# Minibinder design against a DUF3558 domain-containing protein

The target is a DUF3558 domain-containing protein from Geodermatophilaceae.

Target sequence: MPVALVVGLALPGCGRVVEGSPTAVPPSARPASPQELEALLVTEVPSGLPRLPDDEVQPPAGAKRLEDVAGYSTDPARERAVLEEYGYLHGWERFWGRDSGPMTGIFVDQFERRAGADAYAEDLAVNKAELYGVDLGEDPPDLPASCRDLTVVEPVPEAGLTSPAAFAWCWHGVFSVAVTAVGPTVDEALAEVVAVMGRQLALLPPA

Starting binder sequence: MIKKYFNRKFFEEALKIYRIWKENRDDPSFDDSELKRELASLLQRVFPDEFPDFDDDDFEKKVEIFLLRQSLRFNYRYRV

Here is the predicted structure of the unmutated complex.
């Protein structure tokens, strides 16, 4: 039963070889359930912030279905249609932080196809940049080319961003990965985002 | 139940009240009690045990952290 519990470094590109199928079943390296996806998420962050229990975040963090993610939009029916077109399967959210001060969040969403993951990550980046009125980064430092980043130096209270923050969005195989951080400074937040993203991408099946 | 209310629209309603509160809080002729009470009532309807009373010293901080967490999660689709 070694299938579900290979954590950290265990995804060296071999698919999930769980069945008696010929070794040509590489898709088995991809999570087949939210629980298998959860096993691939980072568990600690470089800032040392403590994990926020999933049920102490509202709406709850943890496993996400298409309907949960669609509900983040002001037009859930339209967003549902977009997610269906992209081939959304499931996702996972995780947060670290205290009752106040810095916070780090990660969002990993899995799609049927690379093109959906790519499109979704780009959508999120563009939409967030427009929401906060800040341009996306041109050359994200120390991130793969398949990433976008955003730093918001001045809070945007009218959009709910009450502190400076940093963001990154990466597409990685069939995964769309988003990391956000609110640090003591925007530079610390960006450093957290880059480090967490790097760790998260290393845990996922190869792109 | 209450979770279907907790979406982008609910977040925008809370933001609207918060913005008016913050824009006017330094005006001594402006009574912000009604706005703070309205905001507390809205938030407590969805999260009855998570927000202090509107006049508690921690109210503003709790609201700001809540709004921040929602801002990090919710998306607004500008492109088609």
């Amino acid at each position: 039963m070694p299938v579900a519990l290979v954590v950290g470094l265990a995804l060296p590109g071999c698919g999930r070889v769980v069945e008696g199928s010929p070794t040509a079943v590489p898709p088995s390296a991809r999570p087949a359930s939210p629980q298998e996806l959860e096993a691939l998420l980072v568990t600690e962050v470089p800032s040392g912030l403590p994990r926020l229990p999933d049920d102490e975040v509202q709406p709850p963090a943890g496993a996400k279905r298409l309907e949960d993610v669609a509900g983040y939009s002001t037009d859930p029916a339209r967003e549902r249609a977009v997610l269906e077109e992209y081939g959304y399967l499931h996702g996972w959210e995780r947060f670290w932080g205290r009752d106040s001060g810095p916070m780090t969040g990660i969002f990993v969403d899995q799609f049927e196809r690379r093109a959906g993951a790519d499109a979704y990550a780009e959508d999120l980046a563009v939409n967030k940049a427009e929401l906060y009125g800040v341009d996306l980064g041109e050359d994200p430092p120390d991130l793969p080319a398949s990433c976008r980043d955003l730093t918001v130096v001045e809070p945007v209270p009218e959009a709910g961003l009450t502190s400076p923050a940093a963001f990154a969005w990466c597409w990685h195989g069939v995964f769309s990965v988003a990391v956000t951080a609110v640090g003591p400074t925007v530079d610390e937040a960006l450093a957290e985002v880059v480090a967490v993203m790097g760790r998260q991408l290393a845990l996922l099946p190869p792109a | 139940m209450i979770k279907k209310y907790f979406n982008r629209k609910f977040f925008e309603e809370a933001l609207k009240i918060y913005r008016i509160w913050k824009e006017n809080r330094d005006d001594p002729s402006f009574d912000d009690s009604e706005l703070k009470r309205e905001l507390a009532s809205l938030l407590q309807r969805v999260f009855p045990d998570e927000f202090p009373d509107f006049d508690d010293d921690d109210f503003e901080k709790k609201v700001e952290i809540f709004l921040l967490r929602q801002s990090l999660r919710f998306n607004y689709r500008y492109r088609v």

All structures and outcomes here are computed predictions, and none has been measured in an experiment.

## 1. Design S71W

Ser71, in the binder's third helix, lies against target Gly160 and hydrogen bonds with Lys128, Tyr132 and the Ala159 backbone. With tryptophan there, the design underperforms in silico, and the starting binder remains the parent sequence.

The mutant cannot be placed on the target with confidence, so its contacts are unknown. A bulky indole probably does not fit where serine sits so close to the target's main chain.

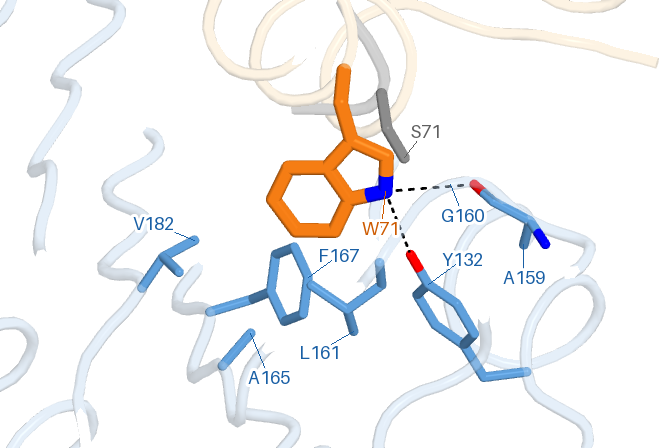
S71W near target Tyr132, Ala159 and Gly160, with the old side chain in gray, the new one in orange and target residues in blue. Each close-up shows one of several predicted models, with close polar atoms joined by dashes; a bond that most other predictions lack is treated as absent in the text.

## 2. Design Y76H

Binder Tyr76, further along that helix, rests on target Thr74, and its backbone hydrogen bonds to Asn127. Histidine makes the modelled interaction much stronger, and this design becomes the parent sequence.

The binder shifts, with His76 now against target Phe107 and its backbone bonded to Lys128. Binder Arg77 also moves, leaving target Glu79 and Asp123 for Glu93 and Asp109. The smaller ring may let the helix settle into a position that tyrosine cannot adopt, so the benefit could extend well beyond one residue.

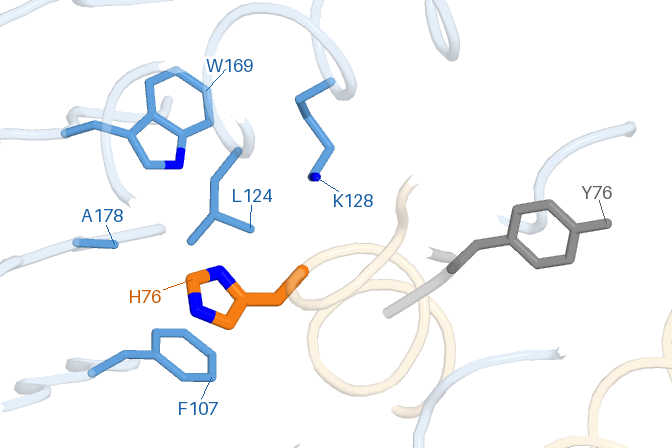
Y76H with target Phe107, Leu124 and Lys128, the old binder overlaid on the new pose.

## 3. Design R69F/V80E

In the third helix, binder Arg69 touches target Met103 and hydrogen bonds to the Arg98 backbone. Val80, at the binder's C-terminus, only grazes target Arg78, Asn127 and Glu130. Computed binding goes down, and the pair is dropped.

In a shifted pose, Phe69 meets target Leu52, Val57, Phe95 and Met103, while Glu80 merely brushes Arg78. Losing arginine's hydrogen bond may outweigh the added hydrophobic contact, or Glu80 may be unwelcome near target Glu130. The two effects cannot be separated.

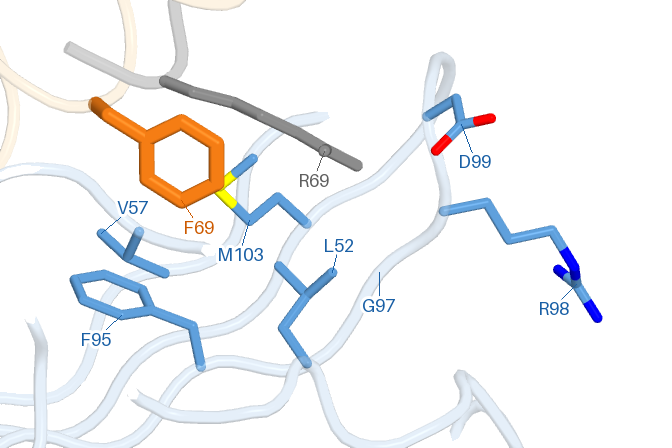
R69F among target Leu52, Val57, Phe95, Arg98 and Met103.

## 4. Design R77Y

Binder Arg77, at the end of the third helix, lies on target Val69 and Tyr72, forms salt bridges with Glu93 and Asp109, and hydrogen bonds to Tyr120. Tyrosine is predicted to be tolerated, with no clear gain, so the parent sequence stays.

Tyr77 keeps the contact with target Val69 and Tyr72, adds Phe107 and hydrogen bonds to Glu93. Aromatic packing appears to make up for the lost salt bridges.

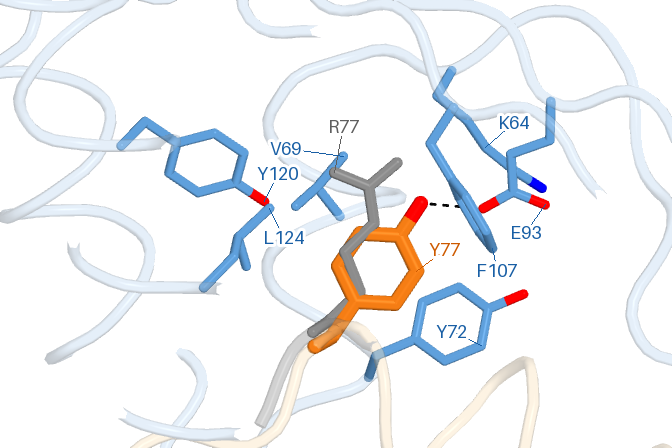
R77Y with target Val69, Tyr72, Glu93, Phe107 and Tyr120.

## 5. Design R73E

From the third helix, binder Arg73 stretches across target Pro59 and Phe95. It hydrogen bonds to Tyr72 and the backbone of Pro59 and Pro60, and pairs with Glu93 despite the nearby positive Lys64. Reversing its charge is predicted to be damaging, and arginine is kept.

Glu73 touches target Pro59 and Tyr72 but loses Phe95 and the hydrogen bonds. It also brings a negative charge close to Glu93, which likely adds repulsion to the cost of poorer packing.

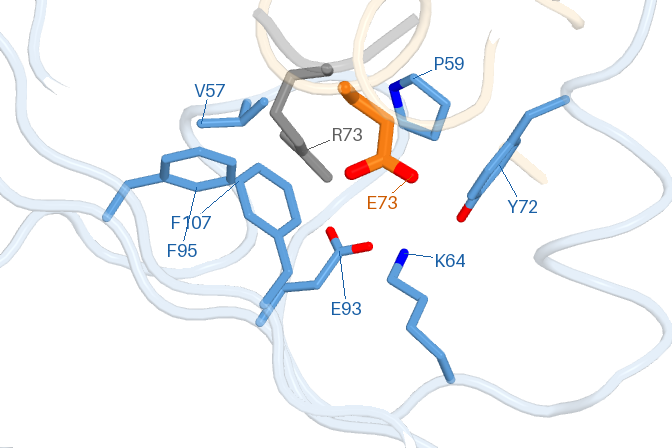
R73E with target Pro59, Lys64, Tyr72, Glu93 and Phe95.

## 6. Design K4R/I65V

Lys4, in the binder's N-terminal loop, has no consistent target contact, while Ile65 in the third helix leans on target Ser100 and Gly101. Computed binding is about the same, and neither mutation is adopted.

Arg4 just reaches target Gln58, and Val65 still touches Gly101. Both substitutions are conservative and lie at the interface margin, which may explain the indifference.

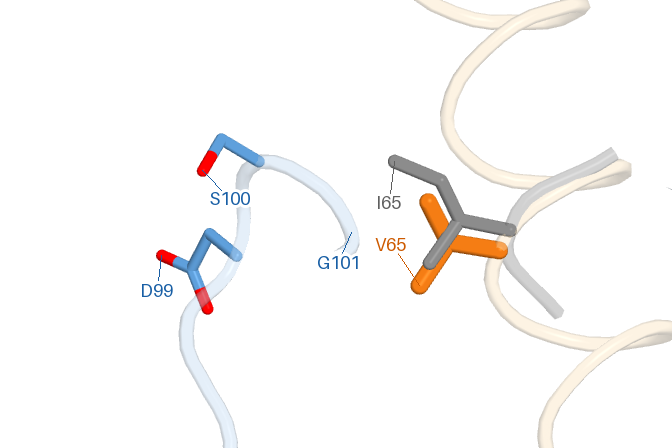
I65V beside target Asp99, Ser100 and Gly101.

## 7. Design L67Y

Leu67, in the binder's third helix, makes only glancing contact with target Gly160 and Thr162. The modelled interaction gets weaker with tyrosine, so leucine stays.

Tyr67 hardly engages target Gly160, and binder Leu15 loses its hold on that residue. The larger ring might disturb how the binder's helices meet this loop, but the contacts give no firm explanation.

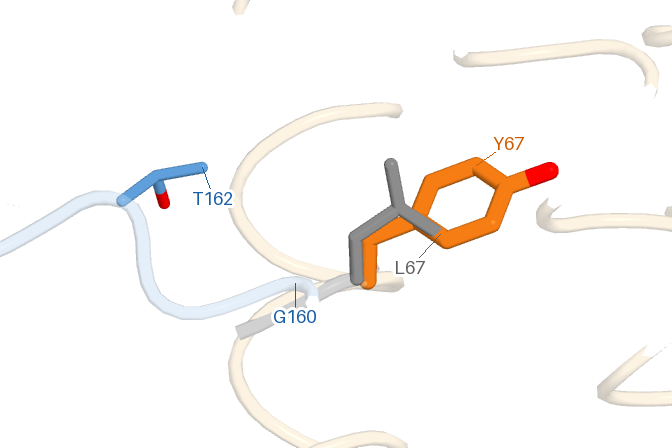
L67Y near target Gly160 and Thr162.

## 8. Design F74E

Binder Phe74, in the third helix, sits against the rings of target Pro59 and Tyr72. The glutamate version underperforms in silico and is set aside.

The binder moves, and Glu74 ends up against target Leu124, away from both rings. A carboxylate is probably a poor substitute for an aromatic side chain on this nonpolar surface.

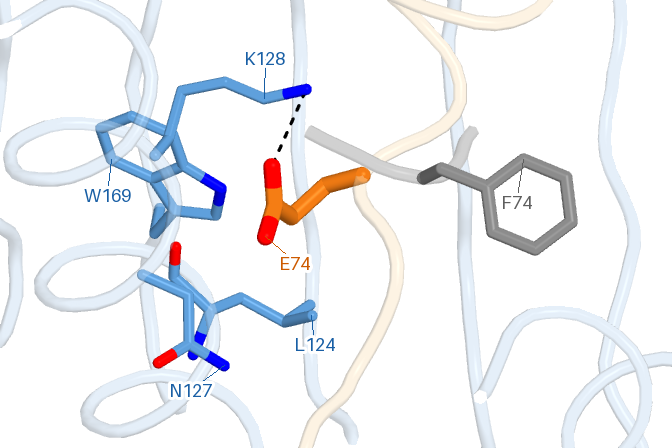
F74E with target Leu124, Asn127 and Lys128, the old binder overlaid on the new pose.

## 9. Design R19N/R73I

Arg19, in the binder's first helix, touches target Glu158 and hydrogen bonds to its backbone. Binder Arg73 has its network with target Pro59, Pro60, Tyr72, Glu93 and Phe95. Replacing both is predicted to be tolerated, and the parent sequence is unchanged.

Asn19 bonds to the backbone of target Pro157 instead. Ile73 gives up the polar interactions but nestles against Val57, Tyr72 and Phe95. Hydrophobic contact may therefore stand in for arginine's network, although the isoleucine is not tested alone.

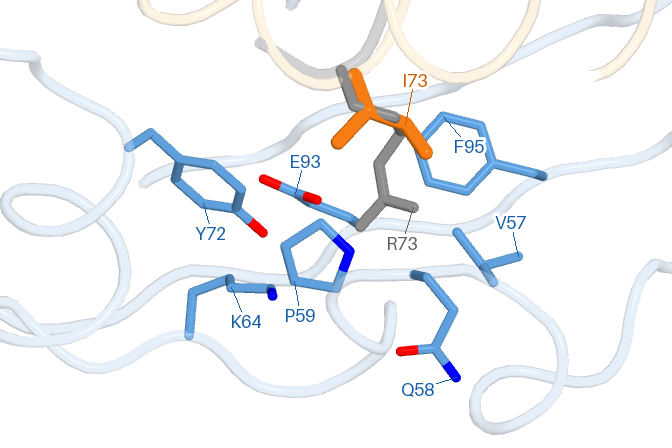
R73I with target Val57, Pro59, Tyr72, Glu93 and Phe95.

## 10. Design L68F/R77Y

Binder Leu68, in the third helix, contacts target Leu161, Ser163 and Val182. Binder Arg77 lies on target Val69 and Tyr72, with salt bridges to Glu93 and Asp109. The double mutant outperforms the parent sequence in silico and takes its place, carrying Y76H along.

Phe68 covers target Met103 and Val182, while Tyr77 again meets Val69, Tyr72 and Phe107 and hydrogen bonds to Glu93. R77Y alone made little difference, so the gain probably comes from Phe68 filling its hydrophobic patch better, or from the two mutations together.

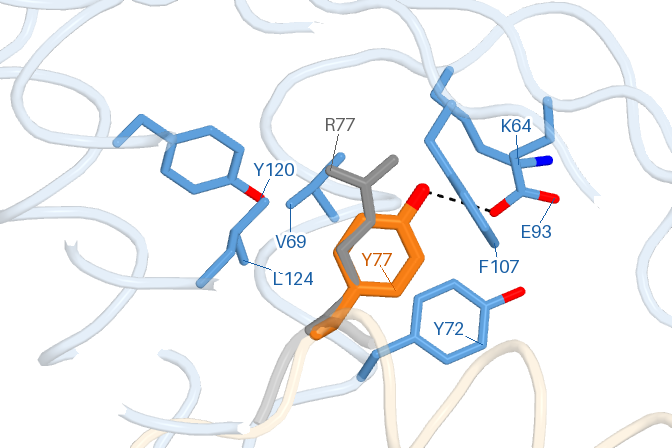
R77Y with target Val69, Tyr72, Glu93 and Phe107.

## 11. Design R73T

In the new parent sequence, binder Arg73 lies along target Val57, Pro59, Tyr72 and Phe95, with its hydrogen bonds and Glu93 salt bridge intact. Threonine sends computed binding down and is not retained.

Thr73 reaches only target Pro59 and Tyr72. Like glutamate, it loses both the polar network and Phe95, whereas isoleucine kept Phe95. The position seems to need enough nonpolar length to reach that ring.

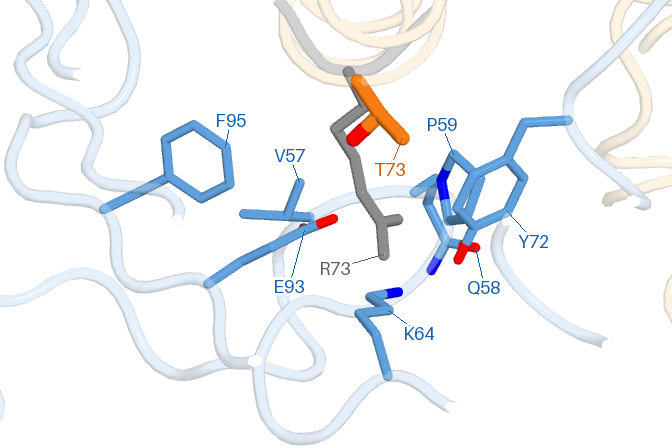
R73T with target Val57, Pro59, Tyr72, Glu93 and Phe95.

## 12. Design W21L/V46A

Trp21 and Val46, in the binder's first and second helices, make no lasting contact with the target. Shrinking both leaves the modelled interaction essentially unchanged, and the parent sequence stands.

Leu21 and Ala46 also stay clear of the target, which likely explains the result. Their effect on the binder's own stability is a separate question.

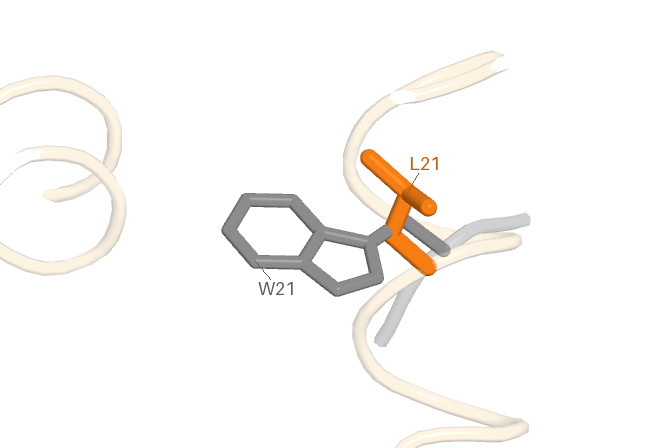
W21L, with no target residue close enough to be drawn.

## 13. Design R19N

Binder Arg19 now rests on target Pro157 and Glu158. On its own, asparagine is predicted to be tolerated without advantage, so it is not carried forward.

Asn19 trades that packing for a hydrogen bond to the target's Pro157 backbone. This edge position apparently accepts either polar side chain.

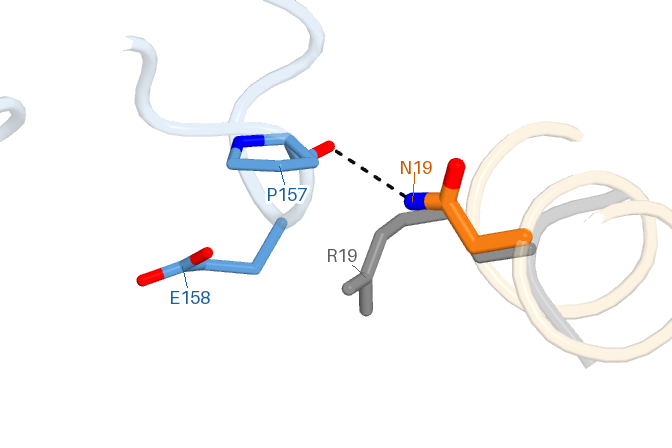
R19N beside target Pro157 and Glu158.

## 14. Design K22R/F47K

Lys22, in the binder's first helix, has no stable target contact, and Phe47, in the loop after the second helix, lies against target Gln58. Together the mutations are predicted to be damaging, and both are discarded.

Arg22 reaches target Pro157 and Lys47 still touches Gln58, but binder Phe6 and Arg19 lose contact with target Pro59 and Pro157, respectively. Replacing a ring with a flexible, charged chain may loosen this side of the binder, though neither mutation can be blamed individually.

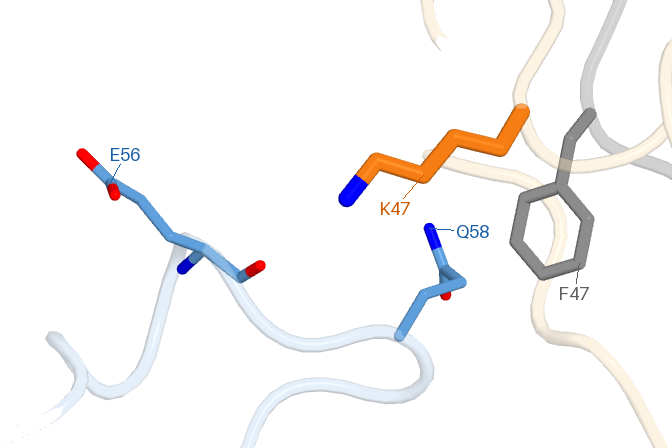
F47K near target Glu56 and Gln58.

## 15. Design L15P

Leu15, within the binder's first helix, sits on target Ala159 and Gly160. With proline, the modelled interaction gets far weaker, and the mutation is rejected.

Pro15 makes no sustained target contact, and binder Arg19 also leaves target Pro157. Proline lacks the amide hydrogen needed for helical hydrogen bonding, so it probably distorts the helix as well as removing leucine's packing.

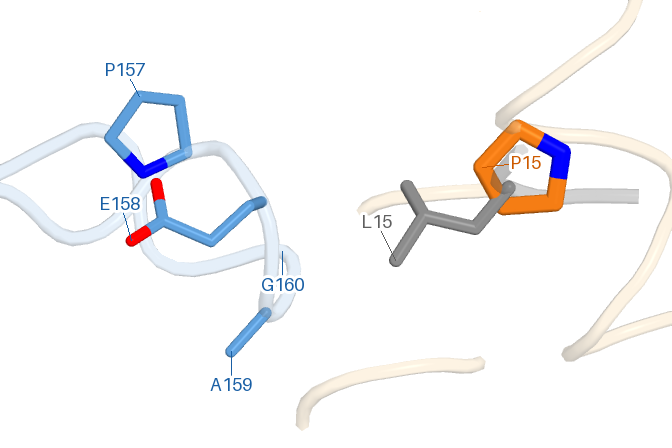
L15P near target Pro157, Glu158, Ala159 and Gly160.

## Final design and what the target favors

The best design is number 10, which carries L68F/Y76H/R77Y. It far outperforms the starting binder in silico, and its interface is predicted with confidence.

Final binder sequence: MIKKYFNRKFFEEALKIYRIWKENRDDPSFDDSELKRELASLLQRVFPDEFPDFDDDDFEKKVEIFLFRQSLRFNHYYRV

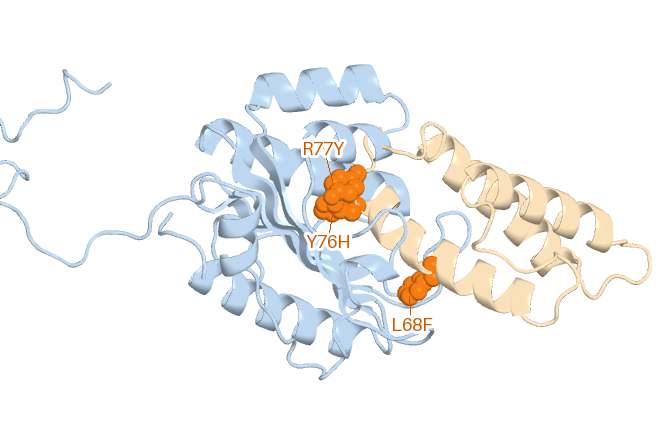
The final complex, with the target in pale blue, the binder in pale orange and the side chains that differ from the start as orange spheres.

The predictions favor an interface carried by the binder's third helix. They prefer histidine to tyrosine at position 76, against target Phe107, and the small serine to tryptophan at 71, beside target Gly160. Binder Phe68, over target Met103 and Val182, is favored in combination with Tyr77, which lies by target Tyr72 and Glu93. Position 74 suits an aromatic ring against target Tyr72. Position 73 needs a side chain that reaches target Phe95: arginine does so while pairing with Glu93, and isoleucine may also serve. In the first helix, binder Leu15 supports the interface at target Ala159 and Gly160.

The predictions argue against glutamate at binder positions 73 and 74, threonine at 73, tyrosine at 67 and proline at 15. R69F/V80E and K22R/F47K are disfavored as pairs. Binder positions 4, 19, 21, 46 and 65 tolerate the substitutions tried, with no predicted gain.